# A nanobody against dynein light chain

The starting design is a nanobody modelled against dynein light chain from flowering plants (Mesangiospermae).

Target: MLEGKAVVGETDMLQTMQQDALHLAAKALDIFDVTESTDIARFIKKDFDRVHGPGWQCIVGMDFGSFVTHYHGCFIHFCIGNLAILLFKGLGREVVSSTGDC

Starting nanobody: ELQLVESGGGLVQAGGSLTVSCAASGFTLSDYTTGWSRQAPGKERELVAAIFKDGSPYYADTVKGRFTISRDNAKNTLYLQMNSLKPEDTAMYYCAARILRIGGGRIVRPDYWGQGTQVTVSG

CDR1 and CDR2 sit on the target's helical residues Lys27, Asp30, Ile31 and Phe43. CDR3 covers the target's hydrophobic Leu2, Leu29, Val34 and Ile80 and reaches its Phe32–Asp33 loop.

Numbering is sequential along each chain, and every change is to the nanobody. All structures and shifts in binding are predicted, not measured. Each mutant is built on and compared with the current lead, initially the starting design.

## CDR3 and its surroundings

Q: Leu100 rests against the target's Leu2, Leu29 and Asp30. Does L100V raise, lower or preserve binding?

A: It raises predicted binding greatly, making this the current lead. Val100 leaves Asp30 but keeps both leucines. Nanobody Ile107 gains target Asn82 and Leu83, while Arg109 trades its salt bridge for a hydrogen bond to target Leu29's backbone. Valine's shape may help the loop settle.

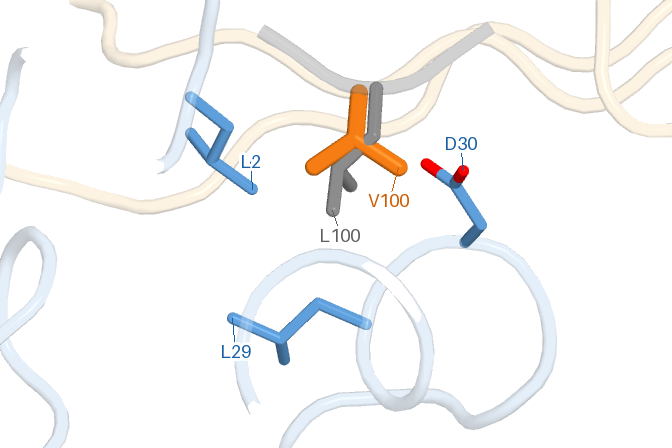
L100V beside target Leu2, Leu29 and Asp30, with the old side chain gray, the new orange and the target blue. Dashes in these pictures mark polar contacts in a single prediction; the text goes by what most predictions agree on, which may be fewer bonds.

Q: Thr33 hydrogen-bonds to target Asp30, Val100 and Ile107 cover the hydrophobic patch, and Arg109 bonds to the target's backbone. What is the expected effect of T33I, V100L, I107L and R109L?

A: Binding is expected to diminish sharply. The mutant cannot be placed reliably, so no contacts explain the loss.

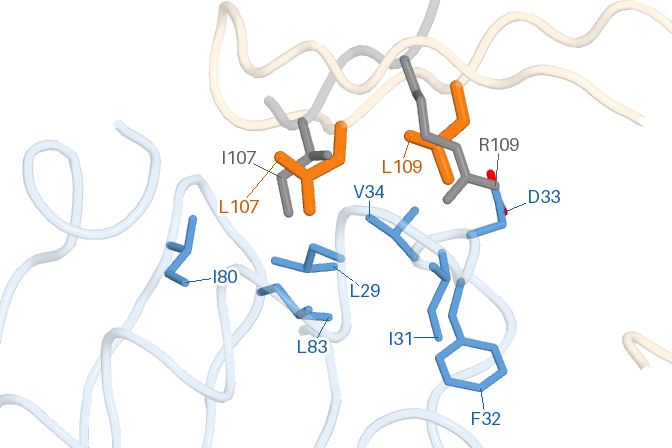
I107L and R109L near target Leu29, Phe32, Asp33 and Ile80.

Q: Arg98 touches target Asp30, Gly105 and Ile107 bond to target Asn82, and Arg109 lies against target Asp33. What do R98Q, G105D, I107L and R109S do to binding?

A: They weaken predicted binding. The nanobody shifts, its Gln98 only grazes Asp30, and the other three positions lose stable contact, suggesting a loosened CDR3.

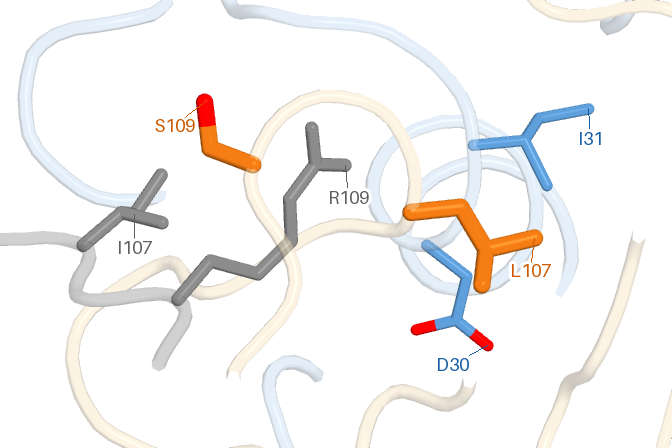
I107L and R109S near target Asp30 and Ile31, with the old binder overlaid on the new pose.

## Around the target's helices

Q: Ser56 bonds to target Lys27, Tyr58 covers target Ile31, Phe32 and Phe43, Arg101 grazes target Leu2, and Arg109 holds the target's backbone. Do S56I, Y58R, R101D and R109Q compromise recognition?

A: Yes, predicted recognition suffers severely. No dependable pose emerges, and no single change can be blamed.

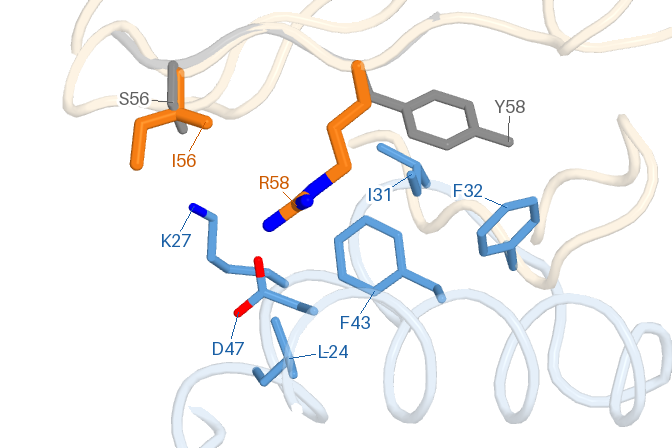
Y58R and S56I overlaid on the earlier pose, near target Lys27, Ile31, Phe32 and Phe43.

Q: Thr33 touches and hydrogen-bonds to target Asp30. T33V: keep or toss?

A: Toss; modelled binding worsens greatly. Valine still touches Asp30 but lacks the hydroxyl, and nanobody Arg109 loses its bond to target Leu29. Covering the aspartate without a nearby hydrogen-bond donor is probably costly.

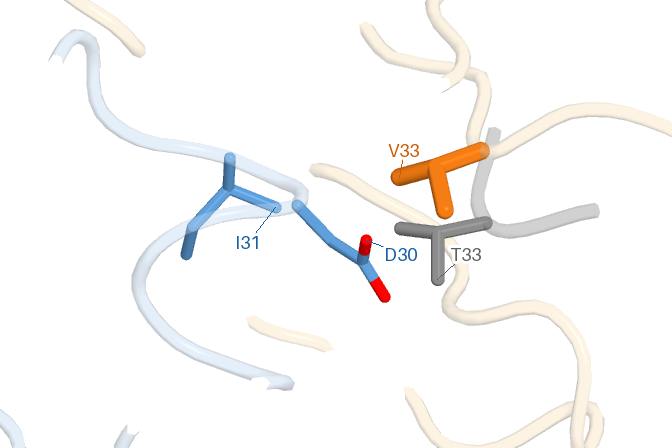
T33V beside target Asp30 and Ile31.

Q: Ala50 grazes target Ile31, and Gly105 pairs backbones with target Asn82. Do A50I and G105N raise, lower or preserve binding?

A: They lower predicted binding. Ile50 meets Ile31 and Asn105 keeps the pairing, but nanobody Leu47, Phe52 and Ile107 lose interactions with target Ile31, Phe43 and Asn82, respectively. The new side chains may displace their neighbors.

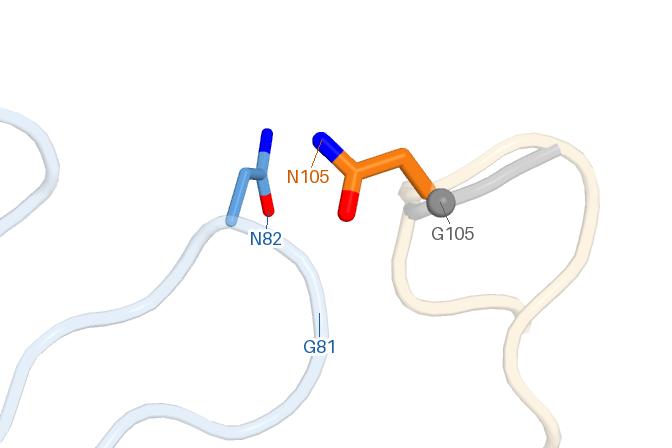
G105N beside target Gly81 and Asn82.

## Either side of the target's Asp30

Q: Val100 touches target Leu2 and Leu29. What is the expected effect of V100F?

A: Essentially none is expected, and the current lead stays. Phe100 reaches target Ala26, Leu29, Asp30 and Ile80. Nanobody Arg109 regains its salt bridge, while Ile102 loses target Leu2. Gains and losses may cancel, and size alone does not explain this position's preferences.

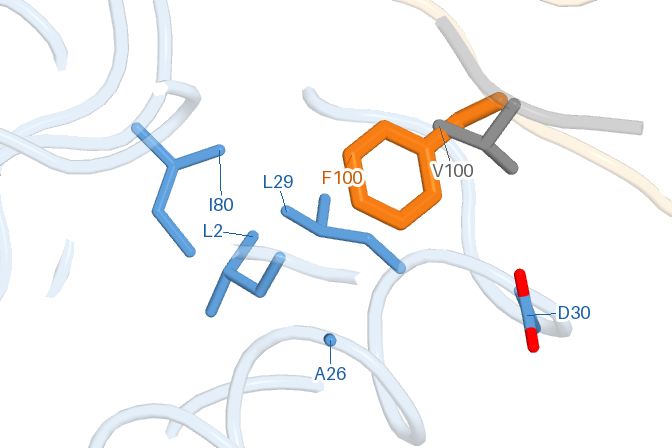
V100F among target Leu2, Ala26, Leu29, Asp30 and Ile80.

Q: Thr33 bonds to target Asp30, Phe52 covers target Lys27, Ile31 and Phe43, and Gly103 and Pro110 make no lasting contact. What do T33V, F52W, G103V and P110Y do to binding?

A: They strengthen predicted binding, and all four enter the current lead. Trp52 keeps the ring contacts and hydrogen-bonds to Asp30 and Lys27's backbone, although nanobody Asp54 loses its salt bridge and Tyr58 leaves Phe43. Val103 and Tyr110 remain unengaged. The indole NH may replace threonine's hydroxyl, making Val33 tolerable, but this mutant does not isolate that effect.

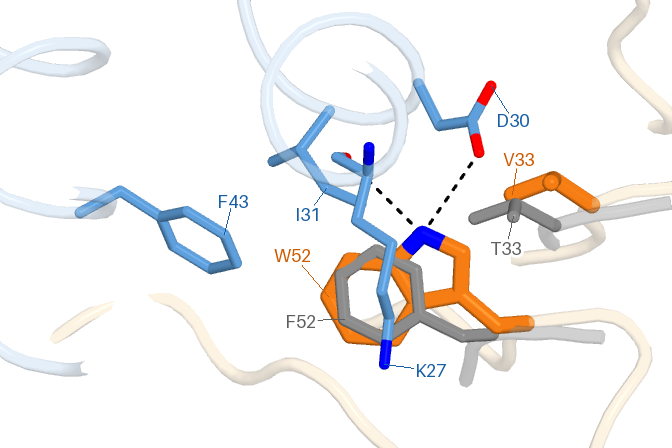
F52W and T33V beside target Lys27, Asp30, Ile31 and Phe43.

Q: Tyr58 touches target Ile31 and Phe32, and Val100 touches target Leu2. Do Y58F and V100E compromise recognition?

A: Yes, computed recognition declines. Phe58 keeps those contacts. Glu100 bonds to target Asp30's backbone but brings two negative charges together, a likely penalty.

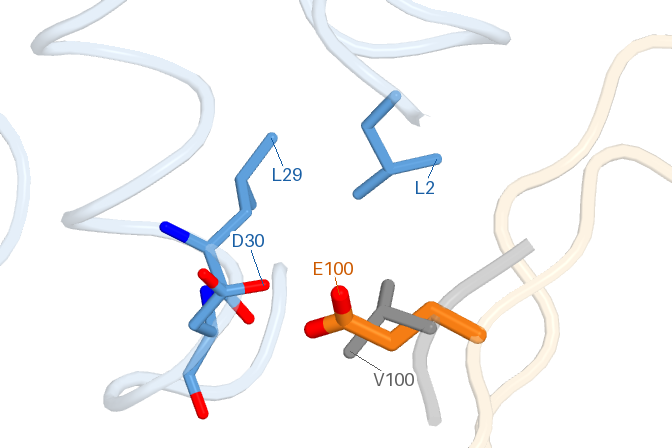
V100E beside target Leu2, Leu29 and Asp30.

Q: Asp54 grazes target Lys27, and Gly105 pairs backbones with target Asn82. D54E with G105D: keep or toss?

A: Either; predicted binding is about the same, so the current lead stays. Glu54 forms a salt bridge with Lys27, and Asp105 keeps the pairing while resting on Asn82. Nanobody Arg106 and Ile107 lose their Asn82 interactions, perhaps offsetting those gains.

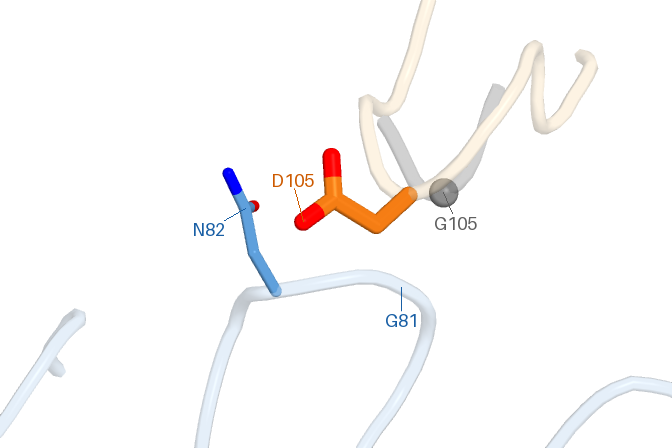
G105D beside target Gly81 and Asn82.

Q: Val33 touches target Asp30, Trp52 and Arg98 hydrogen-bond to it, and Arg106 touches target Asn82. Do V33T, W52Y, R98T and R106Y raise, lower or preserve binding?

A: They lower modelled binding. Thr33 regains its bond and Tyr106 holds Asn82, but Thr98 scarcely reaches Asp30. Tyr52 loses both the Asp30 bond and target Phe43, which may contribute.

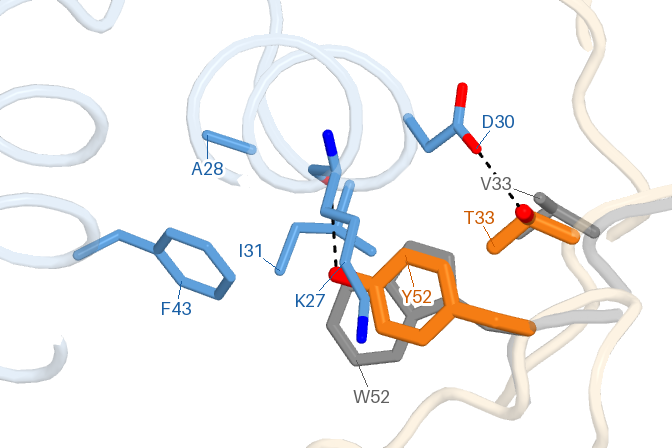
W52Y and V33T near target Lys27, Asp30, Ile31 and Phe43.

## The CDR2 and CDR3 contact surfaces

Q: Asp54 grazes target Lys27, and Ile107 nestles among target Leu29, Val34, Ile80 and Leu83. What is the expected effect of D54E and I107V?

A: No notable effect is expected, and neither is carried forward. Val107 loses Leu83 but keeps the rest, and Glu54's salt bridge to Lys27 may compensate.

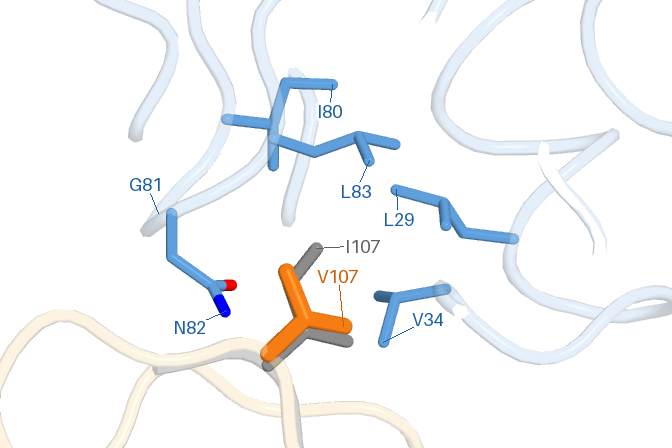
I107V among target Leu29, Val34, Ile80 and Leu83.

Q: Pro57 has no stable target contact, and Arg98 bonds to target Asp30's backbone. What do P57T and R98K do to binding?

A: They strengthen predicted binding, and both join the current lead. Lys98 lies against target Ile31, while Thr57 stays unengaged. Nanobody Leu47 and Tyr58 gain target Phe32 and Phe43, respectively, and framework Asp61 forms a salt bridge with target Lys46. This resettling may outweigh Trp52's lost bond to target Lys27; either change could be responsible.

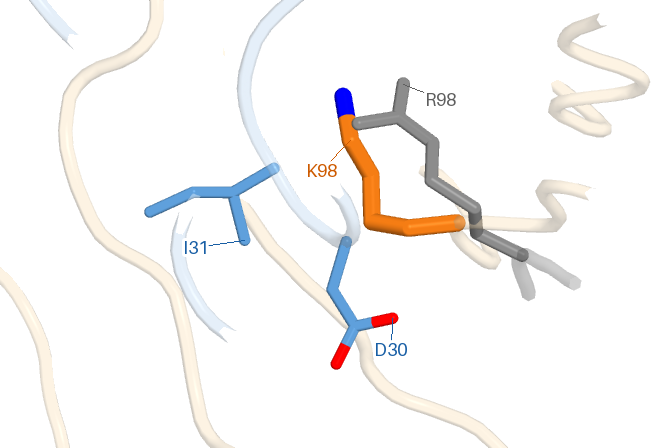
R98K beside target Asp30 and Ile31.

Q: Ile107 touches target Leu29, Val34, Ile80 and Leu83, and its backbone bonds to target Asn82. Does I107Y compromise recognition?

A: Yes, recognition is predicted to weaken. Tyr107 picks up target Leu2 but loses Ile80, Leu83 and the Asn82 bond. Its ring probably fits this hollow poorly.

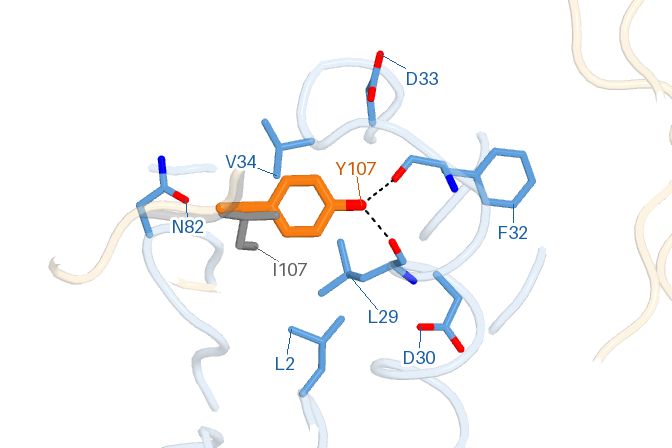
I107Y near target Leu2, Leu29, Val34 and Asn82.

Q: Trp52 covers target Lys27, Ile31 and Phe43 and bonds to target Asp30, while Val100 touches target Leu2. W52F with V100L: keep or toss?

A: Toss; computed binding worsens greatly. Leu100 adds target Leu29, but Phe52 loses Asp30, and nanobody Arg109 loses its bonds to target Phe32 and Asp33. Neither position 33 nor 52 now offers a side-chain donor, and leucine already trails valine at 100, so both changes may hurt.

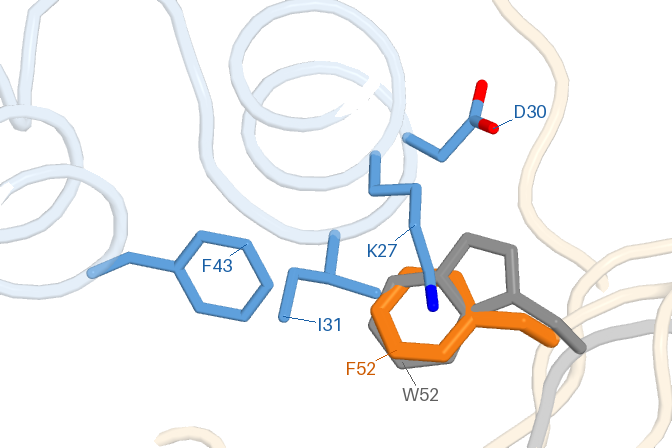
W52F beside target Lys27, Asp30, Ile31 and Phe43.

Q: Val33 and Trp52 meet target Asp30, Ser56 bonds to target Lys27, and Ile102 touches target Leu2, Lys5 and Ile80. Do V33Y, W52I, S56Y and I102D raise, lower or preserve binding?

A: They lower predicted binding sharply. Without a trustworthy pose the cause is unresolved, though aspartate is generally ill suited to a hydrophobic patch.

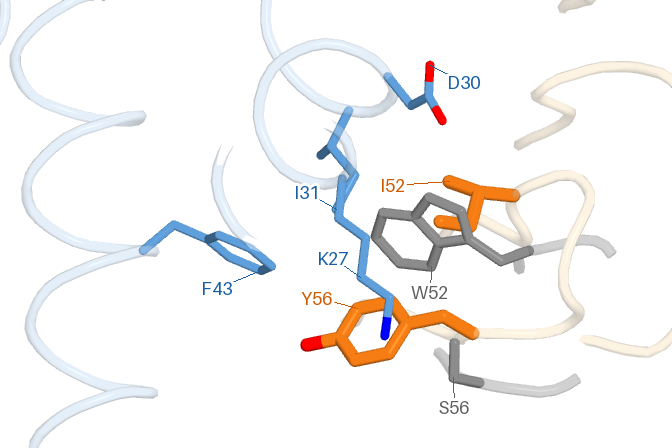
W52I and S56Y near target Lys27, Asp30, Ile31 and Phe43.

## What the target wants

The best design is the P57T and R98K mutant, which also carries T33V, F52W, L100V, G103V and P110Y. Its interface is confidently modelled, and its predicted binding far exceeds the start's.

Final nanobody: ELQLVESGGGLVQAGGSLTVSCAASGFTLSDYVTGWSRQAPGKERELVAAIWKDGSTYYADTVKGRFTISRDNAKNTLYLQMNSLKPEDTAMYYCAAKIVRIVGGRIVRYDYWGQGTQVTVSG

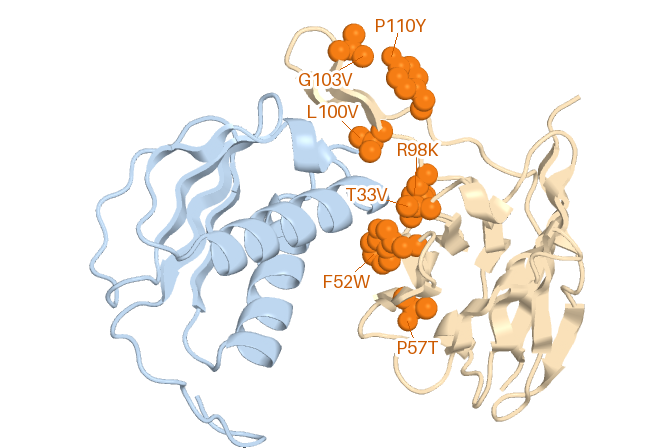
The final complex, with the target pale blue, the nanobody pale orange and side chains that differ from the start as orange spheres.

On the helical face, the predictions favor aromatic nanobody residues at 52 and 58, plus a hydrogen-bond donor for target Asp30, here Trp52. They also favor Thr57 and Lys98, tested only together.

Over the hydrophobic patch, they favor valine at nanobody position 100, with phenylalanine tolerated, and isoleucine or perhaps valine at 107. Every lead retains nonpolar Ile102 and also Arg109, which holds the target's Phe32–Asp33 loop, though neither is changed alone.

The predictions argue against leucine and probably negative charge at 100, tyrosine at 107, and leaving target Asp30 without a donor from either position 33 or 52.